# Fitting a helical minibinder to a cyclophilin-like domain

We start with an 84-residue minibinder that lays two helices against the strands and loops of its target, a bacterial cyclophilin-like domain-containing protein.

The starting design: SNPKFANESEEEEKERLEMKVEARQIGQGLDERLHKLETALEADRKENGGPGDSTPEARRLKRKMKAVKRRIAALHAYRQKHLL

The target: MNIKIGTDSFTVSLTESATVAEWLSLLPLTLDMKDLNANEKHAELPRALPTSPVDPGRVQAGDVMLYGSSTLVIIYESFPTSYRYTKLGRIQEATGLKAALGKGSVSVRFEAGQ

The two are predicted to dock like this:
Amino acid sequence: MNIKIGTDSFTVSLTESATVAEWLSLLPLTLDMKDLNANEKHAELPRALPTSPVDPGRVQAGDVMLYGSSTLVIIYESFPTSYRYTKLGRIQEATGLKAALGKGSVSVRFEAGQ
Amino acid sequence: SNPKFANESEEEEKERLEMKVEARQIGQGLDERLHKLETALEADRKENGGPGDSTPEARRLKRKMKAVKRRIAALHAYRQKHLL
Repeated sequence: MNIKIGTDSFTVSLTESATVAEWLSLLPLTLDMKDLNANEKHAELPRALPTSPVDPGRVQAGDVMLYGSSTLVIIYESFPTSYRYTKLGRIQEATGLKAALGKGSVSVRFEAGQ
Repeated sequence: SNPKFANESEEEEKERLEMKVEARQIGQGLDERLHKLETALEADRKENGGPGDSTPEARRLKRKMKAVKRRIAALHAYRQKHLL
């Protein structure tokens, strides 16, 4: 799976799960993602997905996750958390991810190719 | 659409999604505060060389951590019931 932000492209290693299968059925998808706390981007999906929430204790840059049943989250800075997420995957090489995402809202394209 | 909230008006959905974001921002602030308290407690242990948290400062930090943990738990319960 690929994430495209302007001219930048990032490859995502996907978890094998029912959630990811339903996530892939929504692609290709373009989301206007908003910033939260200078460490993540988030957007609402067009429909709820199945969930298997886990508290990771800490999230890492490159994590792609589902919060609740419909909020897509991309992490670009590591931080400790008490939140529960359903993991979707992880960006294989997160170098340049923060710069590509920028400080504000950003248009992100999700494509099922790999 | 989310079937838990299928009977929402457009205005009610907008309000819930805004509260969902706001509650996450509050929760991340509480997580950060808890992390800072944990770091301060570890520094006190290294400075004073003792296990068991016997110093007055260590007891004060533990009380604050307990209060923050209660707020985190209450926030997660509220979010699960009303926002997720």

The first helix makes most of the contact. Its Lys20 and Arg24 form salt bridges with target Glu44 and Glu40, while Gln28 and Asp31 add hydrogen bonds further along. From the second helix, His76 and Arg79 reach the patch formed by target Tyr67, Ser82 and Tyr83.

Every structure and effect we discuss is a model's prediction, plausible but untested by experiment. We compare each design with the best so far, which we call the reference.

## 1. Gln28 to Arg, Ile72 to Leu

Binder Gln28 hydrogen-bonds to target Asn37 and Glu40 and rests against Phe79, while binder Ile72 just grazes target Ser82. With both mutated, predicted affinity falls. The model cannot place this design reliably, so we have no new contacts to read. Arginine may be too long for the glutamine's site, but either mutation could be responsible.

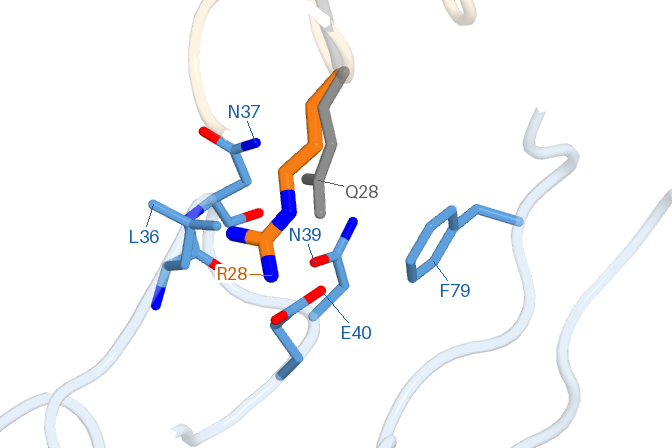
Gln28 to Arg, overlaid on the reference pose, with the old side chain gray, the new one orange, and target Leu36, Asn37, Asn39, Glu40 and Phe79 blue. Throughout, dashed lines are the polar contacts of just the one model drawn; some don't hold up in repeat predictions, and the text doesn't count them.

## 2. Gln28 to Met, Arg79 to Trp

Gln28 changes again, now alongside binder Arg79, which hydrogen-bonds to target Tyr67 and lies against it and Tyr83. The predicted effect is negative, and again the pose is uncertain. Methionine cannot reproduce glutamine's hydrogen bonds, though the bulky tryptophan could also be at fault. The starting design remains our reference.

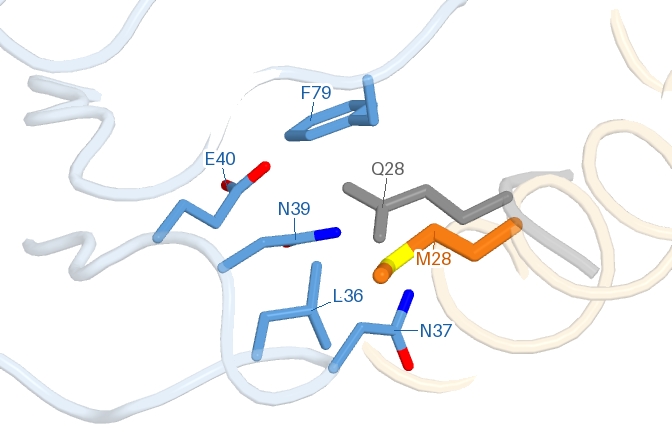
Gln28 to Met, overlaid on the reference pose, near target Leu36, Asn37, Asn39, Glu40 and Phe79.

## 3. Glu32 to Arg

Glu32, on the binder's first helix, has no steady partner on the target. With arginine there, predicted affinity rises, and we carry the mutation forward. Arg32 hydrogen-bonds to the backbone of target Asn37, while binder Ser1 and Gln25 lose hydrogen bonds to target Pro46 and Asn37, respectively. The new bond may help, as may removing a negative charge from the neighborhood of target Glu40.

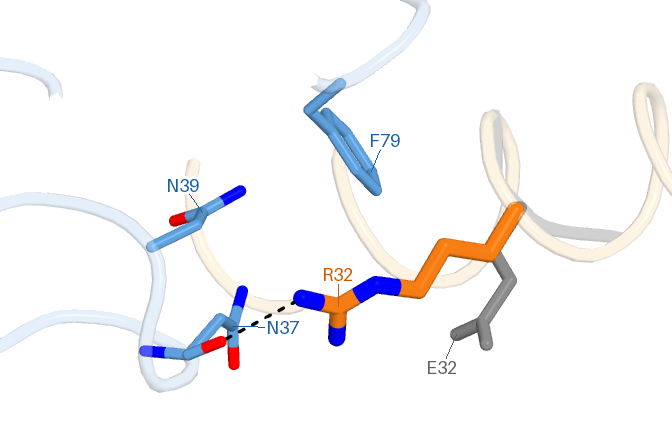
Glu32 to Arg, with target Asn37, Asn39 and Phe79.

## 4. His35 to Asp

One turn along, binder His35 rests on target Pro80. Aspartate has a positive predicted effect and joins the reference. It touches the same proline, so the contacts do not explain the gain. Perhaps a negative charge suits this end of the interface.

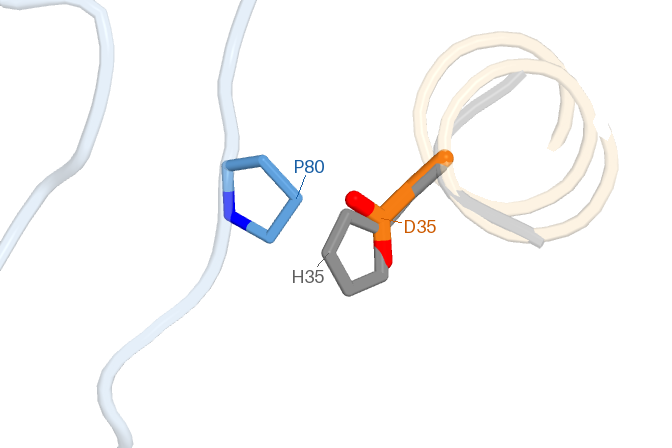
His35 to Asp, beside target Pro80.

## 5. Leu17 to Ile

Toward the other end of that helix, Leu17 lies against target Glu44. Swap it for its isomer, and predicted affinity rises, so Ile17 stays. It still meets Glu44, and any advantage from branching closer to the backbone is invisible in the contacts. Notice that binder Arg32 loses its bond to target Asn37, which suggests that bond is dispensable.

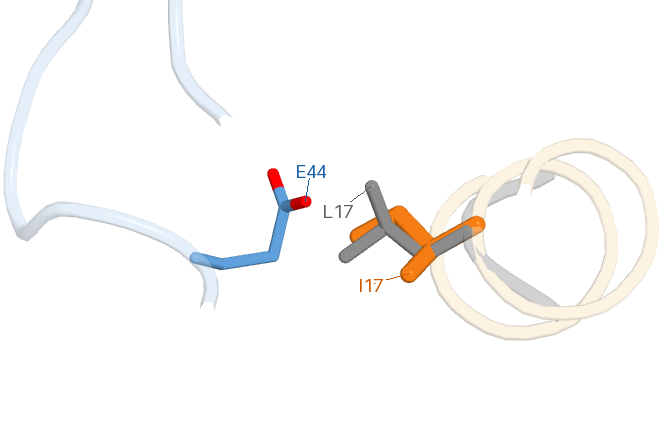
Leu17 to Ile, beside target Glu44.

## 6. Asp35 to Ser

We return to binder Asp35, against target Pro80, and make it small and neutral. Predicted affinity falls, so we keep aspartate. Serine retains the proline contact, and binder Asn2 even gains a hydrogen bond to target Ser69. Since aspartate outperforms both histidine and serine, its charge is a likelier explanation than packing.

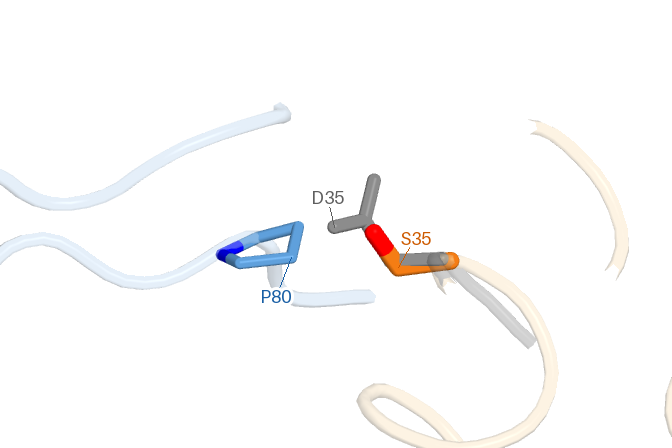
Asp35 to Ser, beside target Pro80.

## 7. Gln25 to Glu

Binder Gln25 leans on target Leu36, and its backbone hydrogen-bonds to target Asn37. Glutamate has nearly the same shape but carries a charge. Predicted affinity falls sharply. Glu25 hardly reaches either partner, plausibly because a carboxylate is costly beside a hydrophobic leucine and near the acidic target Glu40.

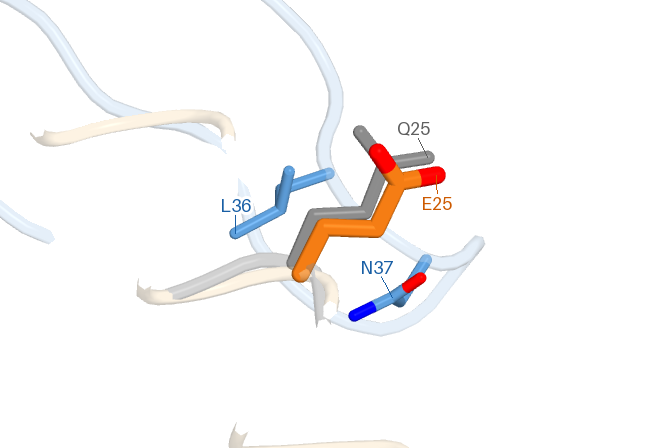
Gln25 to Glu, with target Leu36 and Asn37.

## 8. Arg32 to Met

In the reference, binder Arg32 only brushes target Asn37 and Asn39. Methionine leaves predicted affinity about level, and arginine stays. Met32 settles against target Phe79 and Pro80 instead. Two quite different side chains serve equally well, so the earlier gain may owe most to losing glutamate.

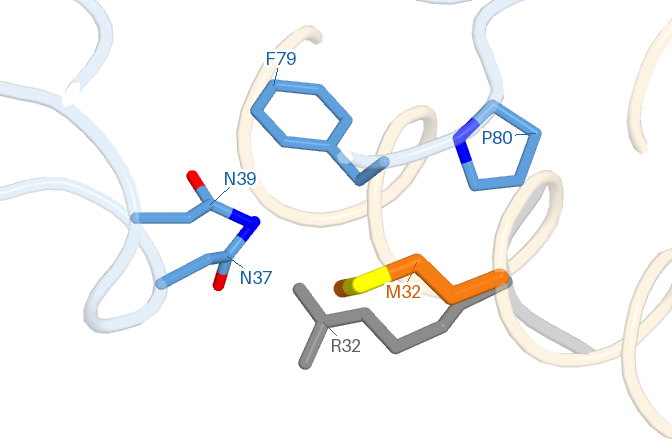
Arg32 to Met, with target Asn37, Asn39, Phe79 and Pro80.

## 9. Ser9 to Thr

Ser9 sits in a binder loop, without lasting contact with the target. The predicted effect of threonine is neutral, and we leave it behind. It finds no partner either, so its extra methyl group probably has nothing to act on.

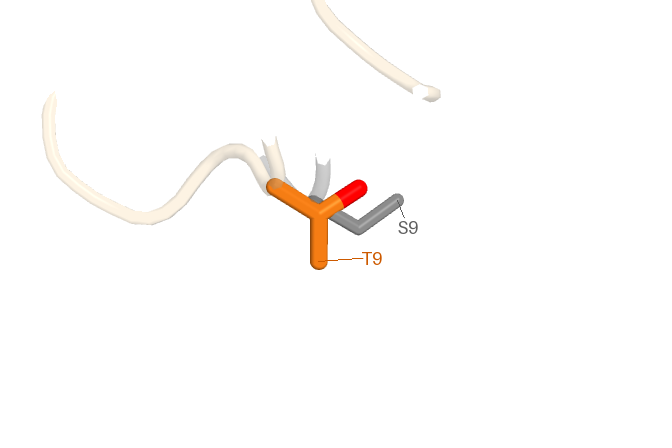
Ser9 to Thr, with no target residue near enough to draw.

## 10. Ala23 to Ile

Ala23, in the first helix, hydrogen-bonds through its backbone to target Tyr83. With isoleucine, predicted affinity is essentially unchanged, and we keep alanine. The bond survives, as we might expect when the side chain takes no part in it. Binder Leu84 slips off target Tyr67 at no evident cost.

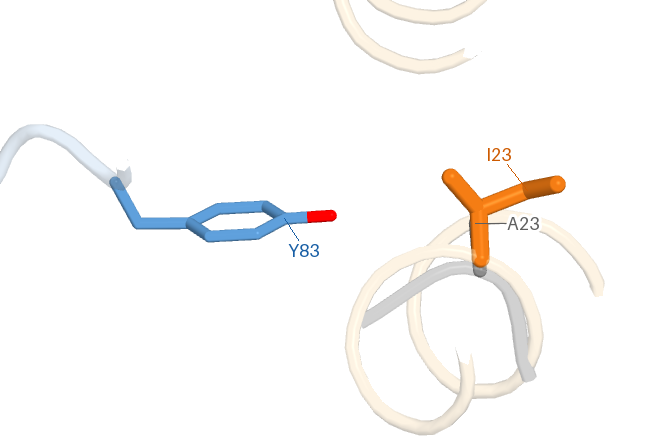
Ala23 to Ile, beside target Tyr83.

## 11. Leu75 to Lys

On the binder's second helix, Leu75 makes glancing contact with target Tyr83. Lysine has a neutral predicted effect, so the reference stands. Lys75 is just as peripheral, and binder Leu84 again leaves target Tyr67. This position seems exposed enough to tolerate a charge.

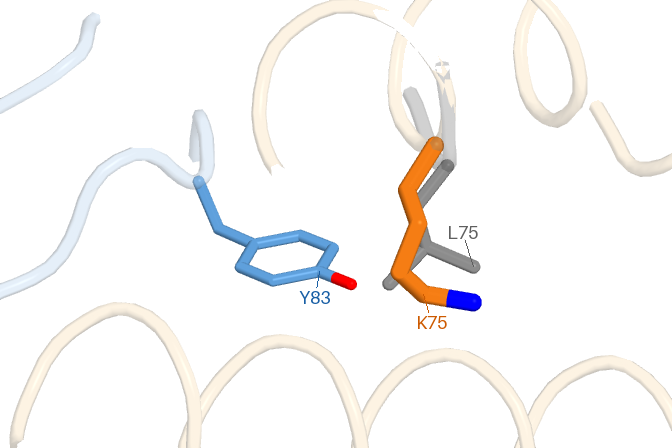
Leu75 to Lys, beside target Tyr83.

## 12. Arg24 to Met, Gln25 to Met

Binder Arg24 lies among target Leu36, Tyr67 and Tyr83 and forms a salt bridge with Glu40. Its neighbor Gln25 meets target Leu36 and Asn37. With methionine at both, the predicted effect is strongly negative.

The packing survives, and hydrogen bonds appear from the Met24 backbone to target Tyr83 and from binder Gln28 to target Asn39. But the salt bridge is gone, as is the backbone bond at position 25. Losing the charge pair is the likely main cost, although the mutations are not separated.

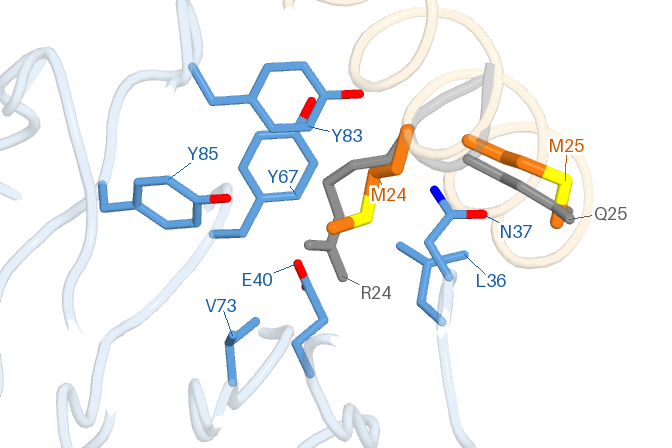
Arg24 to Met and Gln25 to Met, among target residues including Leu36, Asn37, Glu40, Tyr67 and Tyr83.

## 13. Arg24 to Gln, Gln25 to Glu

The same binder pair, facing target Glu40 and Leu36, now receives an amide and an acid. Predicted affinity falls steeply, and no dependable pose emerges. We know Glu25 is damaging alone, so we cannot say how much Gln24 adds, though it has no charge to offer Glu40.

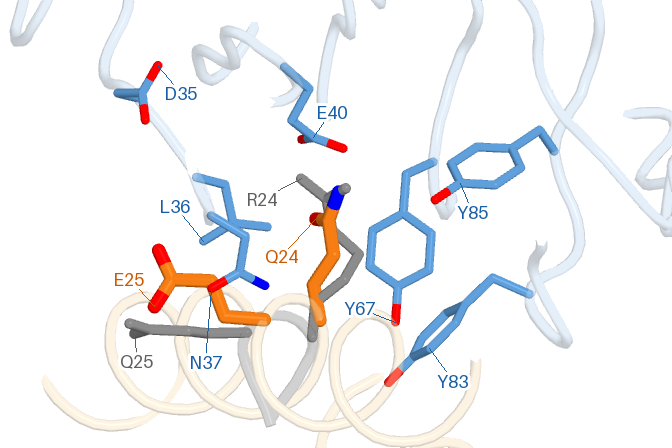
Arg24 to Gln and Gln25 to Glu, overlaid on the reference pose, near target Leu36, Asn37, Glu40, Tyr67 and Tyr83.

## 14. Gly27 to Asp

Gly27, in the binder's first helix, lies just within reach of target Tyr83. Giving it an acidic side chain has a large negative predicted effect. The model settles on no trustworthy placement. One inference is that glycine lets the helix approach closely, leaving little room for a charged group and its surrounding water.

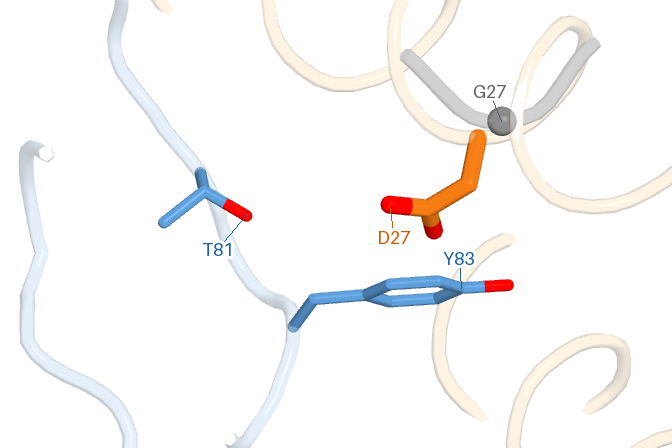
Gly27 to Asp, with target Thr81 and Tyr83.

## 15. Leu75 to Ile, Arg79 to Glu

Back on the second helix, Leu75 skims target Tyr83, while binder Arg79 rests on that ring and hydrogen-bonds to target Tyr67. Predicted affinity rises sharply, and both mutations enter the reference.

Glu79 hydrogen-bonds to both tyrosines and still lies against Tyr83, whereas Ile75 remains marginal. Binder Lys20 trades its packing on target Tyr67 for a hydrogen bond to Ser70. A carboxylate is a good acceptor for tyrosine hydroxyls, which makes position 79 a plausible source of the gain, but the result belongs to the pair.

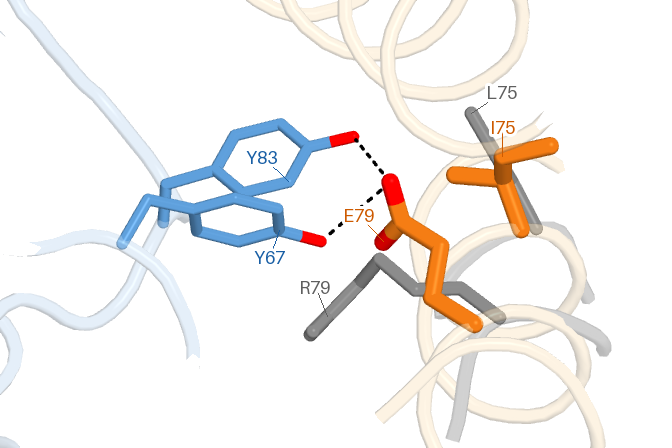
Arg79 to Glu and Leu75 to Ile, with target Tyr67 and Tyr83.

## 16. Asp31 to Ala

Binder Asp31 sits against target Thr81 and Ser82, hydrogen-bonding to the serine's backbone and side chain. Trim it to alanine, and predicted affinity falls. Ala31 touches target Phe79 instead. Binder Gln25 and Gln28 also lose their hydrogen bonds, while Arg32 gains bonds to target Asn37. Aspartate, which we keep, probably holds this stretch of helix in register.

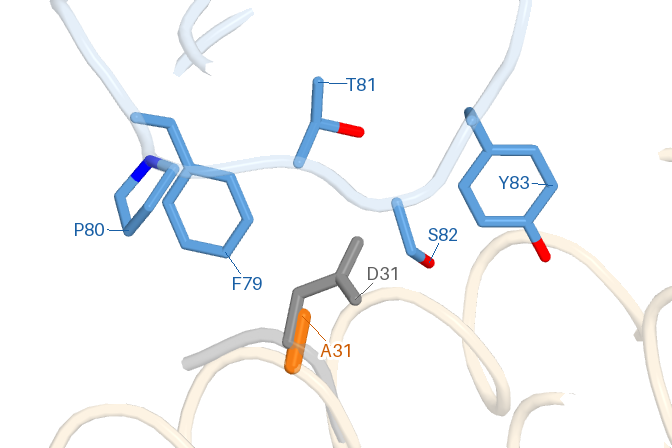
Asp31 to Ala, with the target loop from Phe79 to Tyr83.

## 17. Gly27 to Asp, Leu84 to Phe

Binder Gly27 lies close to target Tyr83, and the binder's last residue, Leu84, rests on target Tyr67. Together, the mutations have a strongly negative predicted effect. Phe84 spreads across target Tyr67, Gly68 and Tyr83, while Asp27 scarcely meets Ser82 and Tyr83. Binder Glu79 shifts its packing to Tyr67, and Gln25 loses its backbone bond. Given design 14, Asp27 is the likely cause, and the value of Phe84 alone stays unknown.

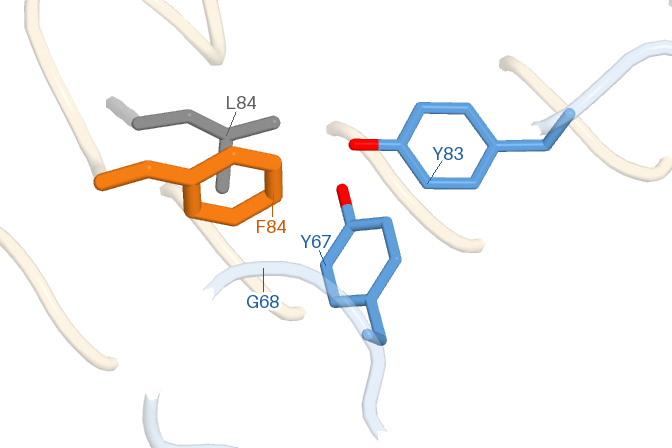
Leu84 to Phe, with target Tyr67, Gly68 and Tyr83.

## 18. Ile72 to Tyr

Ile72, on the second helix, only just reaches target Ser82. With the larger tyrosine, predicted affinity falls. Tyr72 presses against target Ser82 and Tyr83 and hydrogen-bonds to the serine's backbone. Binder Asp31 and His76 each lose a bond to that serine, although Asp31 and Arg32 gain bonds to target Thr81 and Asn37. The tyrosine seems to compete for a site that is already well served.

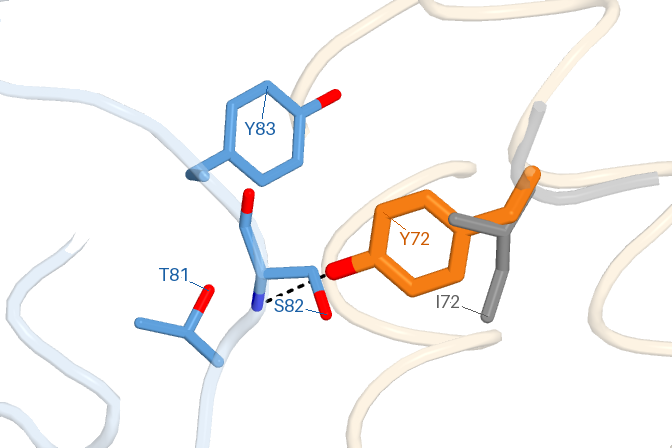
Ile72 to Tyr, with target Thr81, Ser82 and Tyr83.

## 19. Glu79 to Ala

Binder Glu79 hydrogen-bonds to target Tyr67 and Tyr83. With alanine, predicted affinity holds about steady, and the reference keeps glutamate. Ala79 merely grazes Tyr67, while binder Asn2, Arg32 and Leu84 pick up contacts with target Ser69, Asn37 and Gly68, respectively. Those may compensate, or design 15 may owe more to removing arginine, or to Ile75, than to glutamate's bonds.

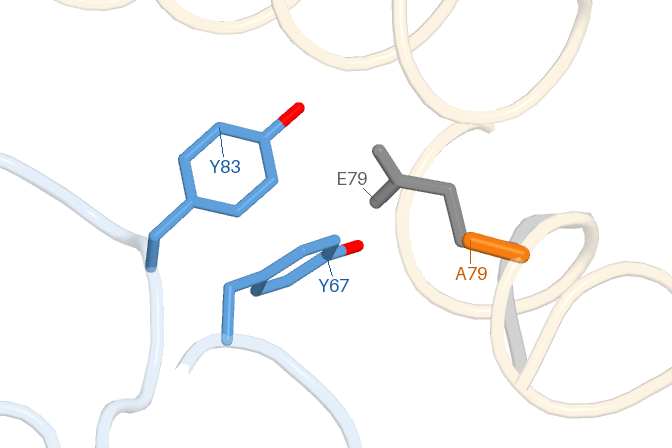
Glu79 to Ala, with target Tyr67 and Tyr83.

## What this target wants

Our best is design 15, with a confidently modelled interface and predicted affinity far above the start. It carries Leu17 to Ile, Glu32 to Arg, His35 to Asp, Leu75 to Ile and Arg79 to Glu.

Its sequence: SNPKFANESEEEEKERIEMKVEARQIGQGLDRRLDKLETALEADRKENGGPGDSTPEARRLKRKMKAVKRRIAAIHAYEQKHLL

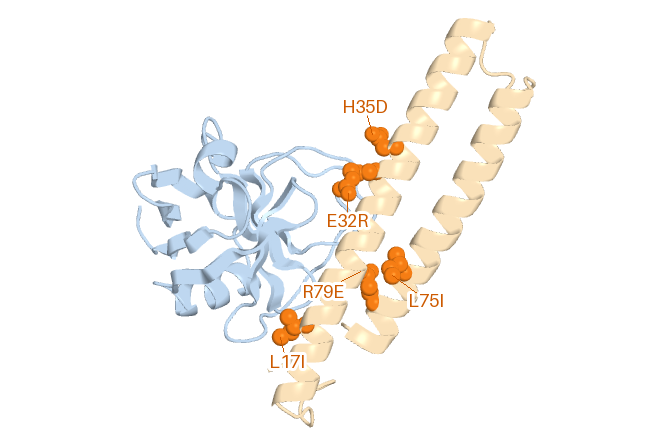
The final complex, with the target pale blue, the binder pale orange, and side chains that differ from the start as orange spheres.

The predictions favor preserving the binder's polar center. Lys20 and Arg24 supply positive charges for target Glu44 and Glu40, and hydrophobic packing alone appears a poor substitute at position 24. Binder Gln25 offers a neutral surface to target Leu36, and Gln28 an amide to target Asn37 and Glu40. Binder Asp31 and His76 hold target Ser82 through hydrogen bonds, while Gly27 probably leaves room for target Tyr83.

The predicted gains come around that center: isoleucine at binder position 17, aspartate at 35, and arginine or methionine in place of glutamate at 32. With Ile75 present, either glutamate or alanine serves at 79.

The predictions argue against acids at binder positions 25 and 27, against trimming Asp31, and against a tyrosine at 72. Extra contacts alone do not ensure higher predicted affinity, and the favored designs adjust the edges while preserving the central salt bridges and the hold on target Ser82.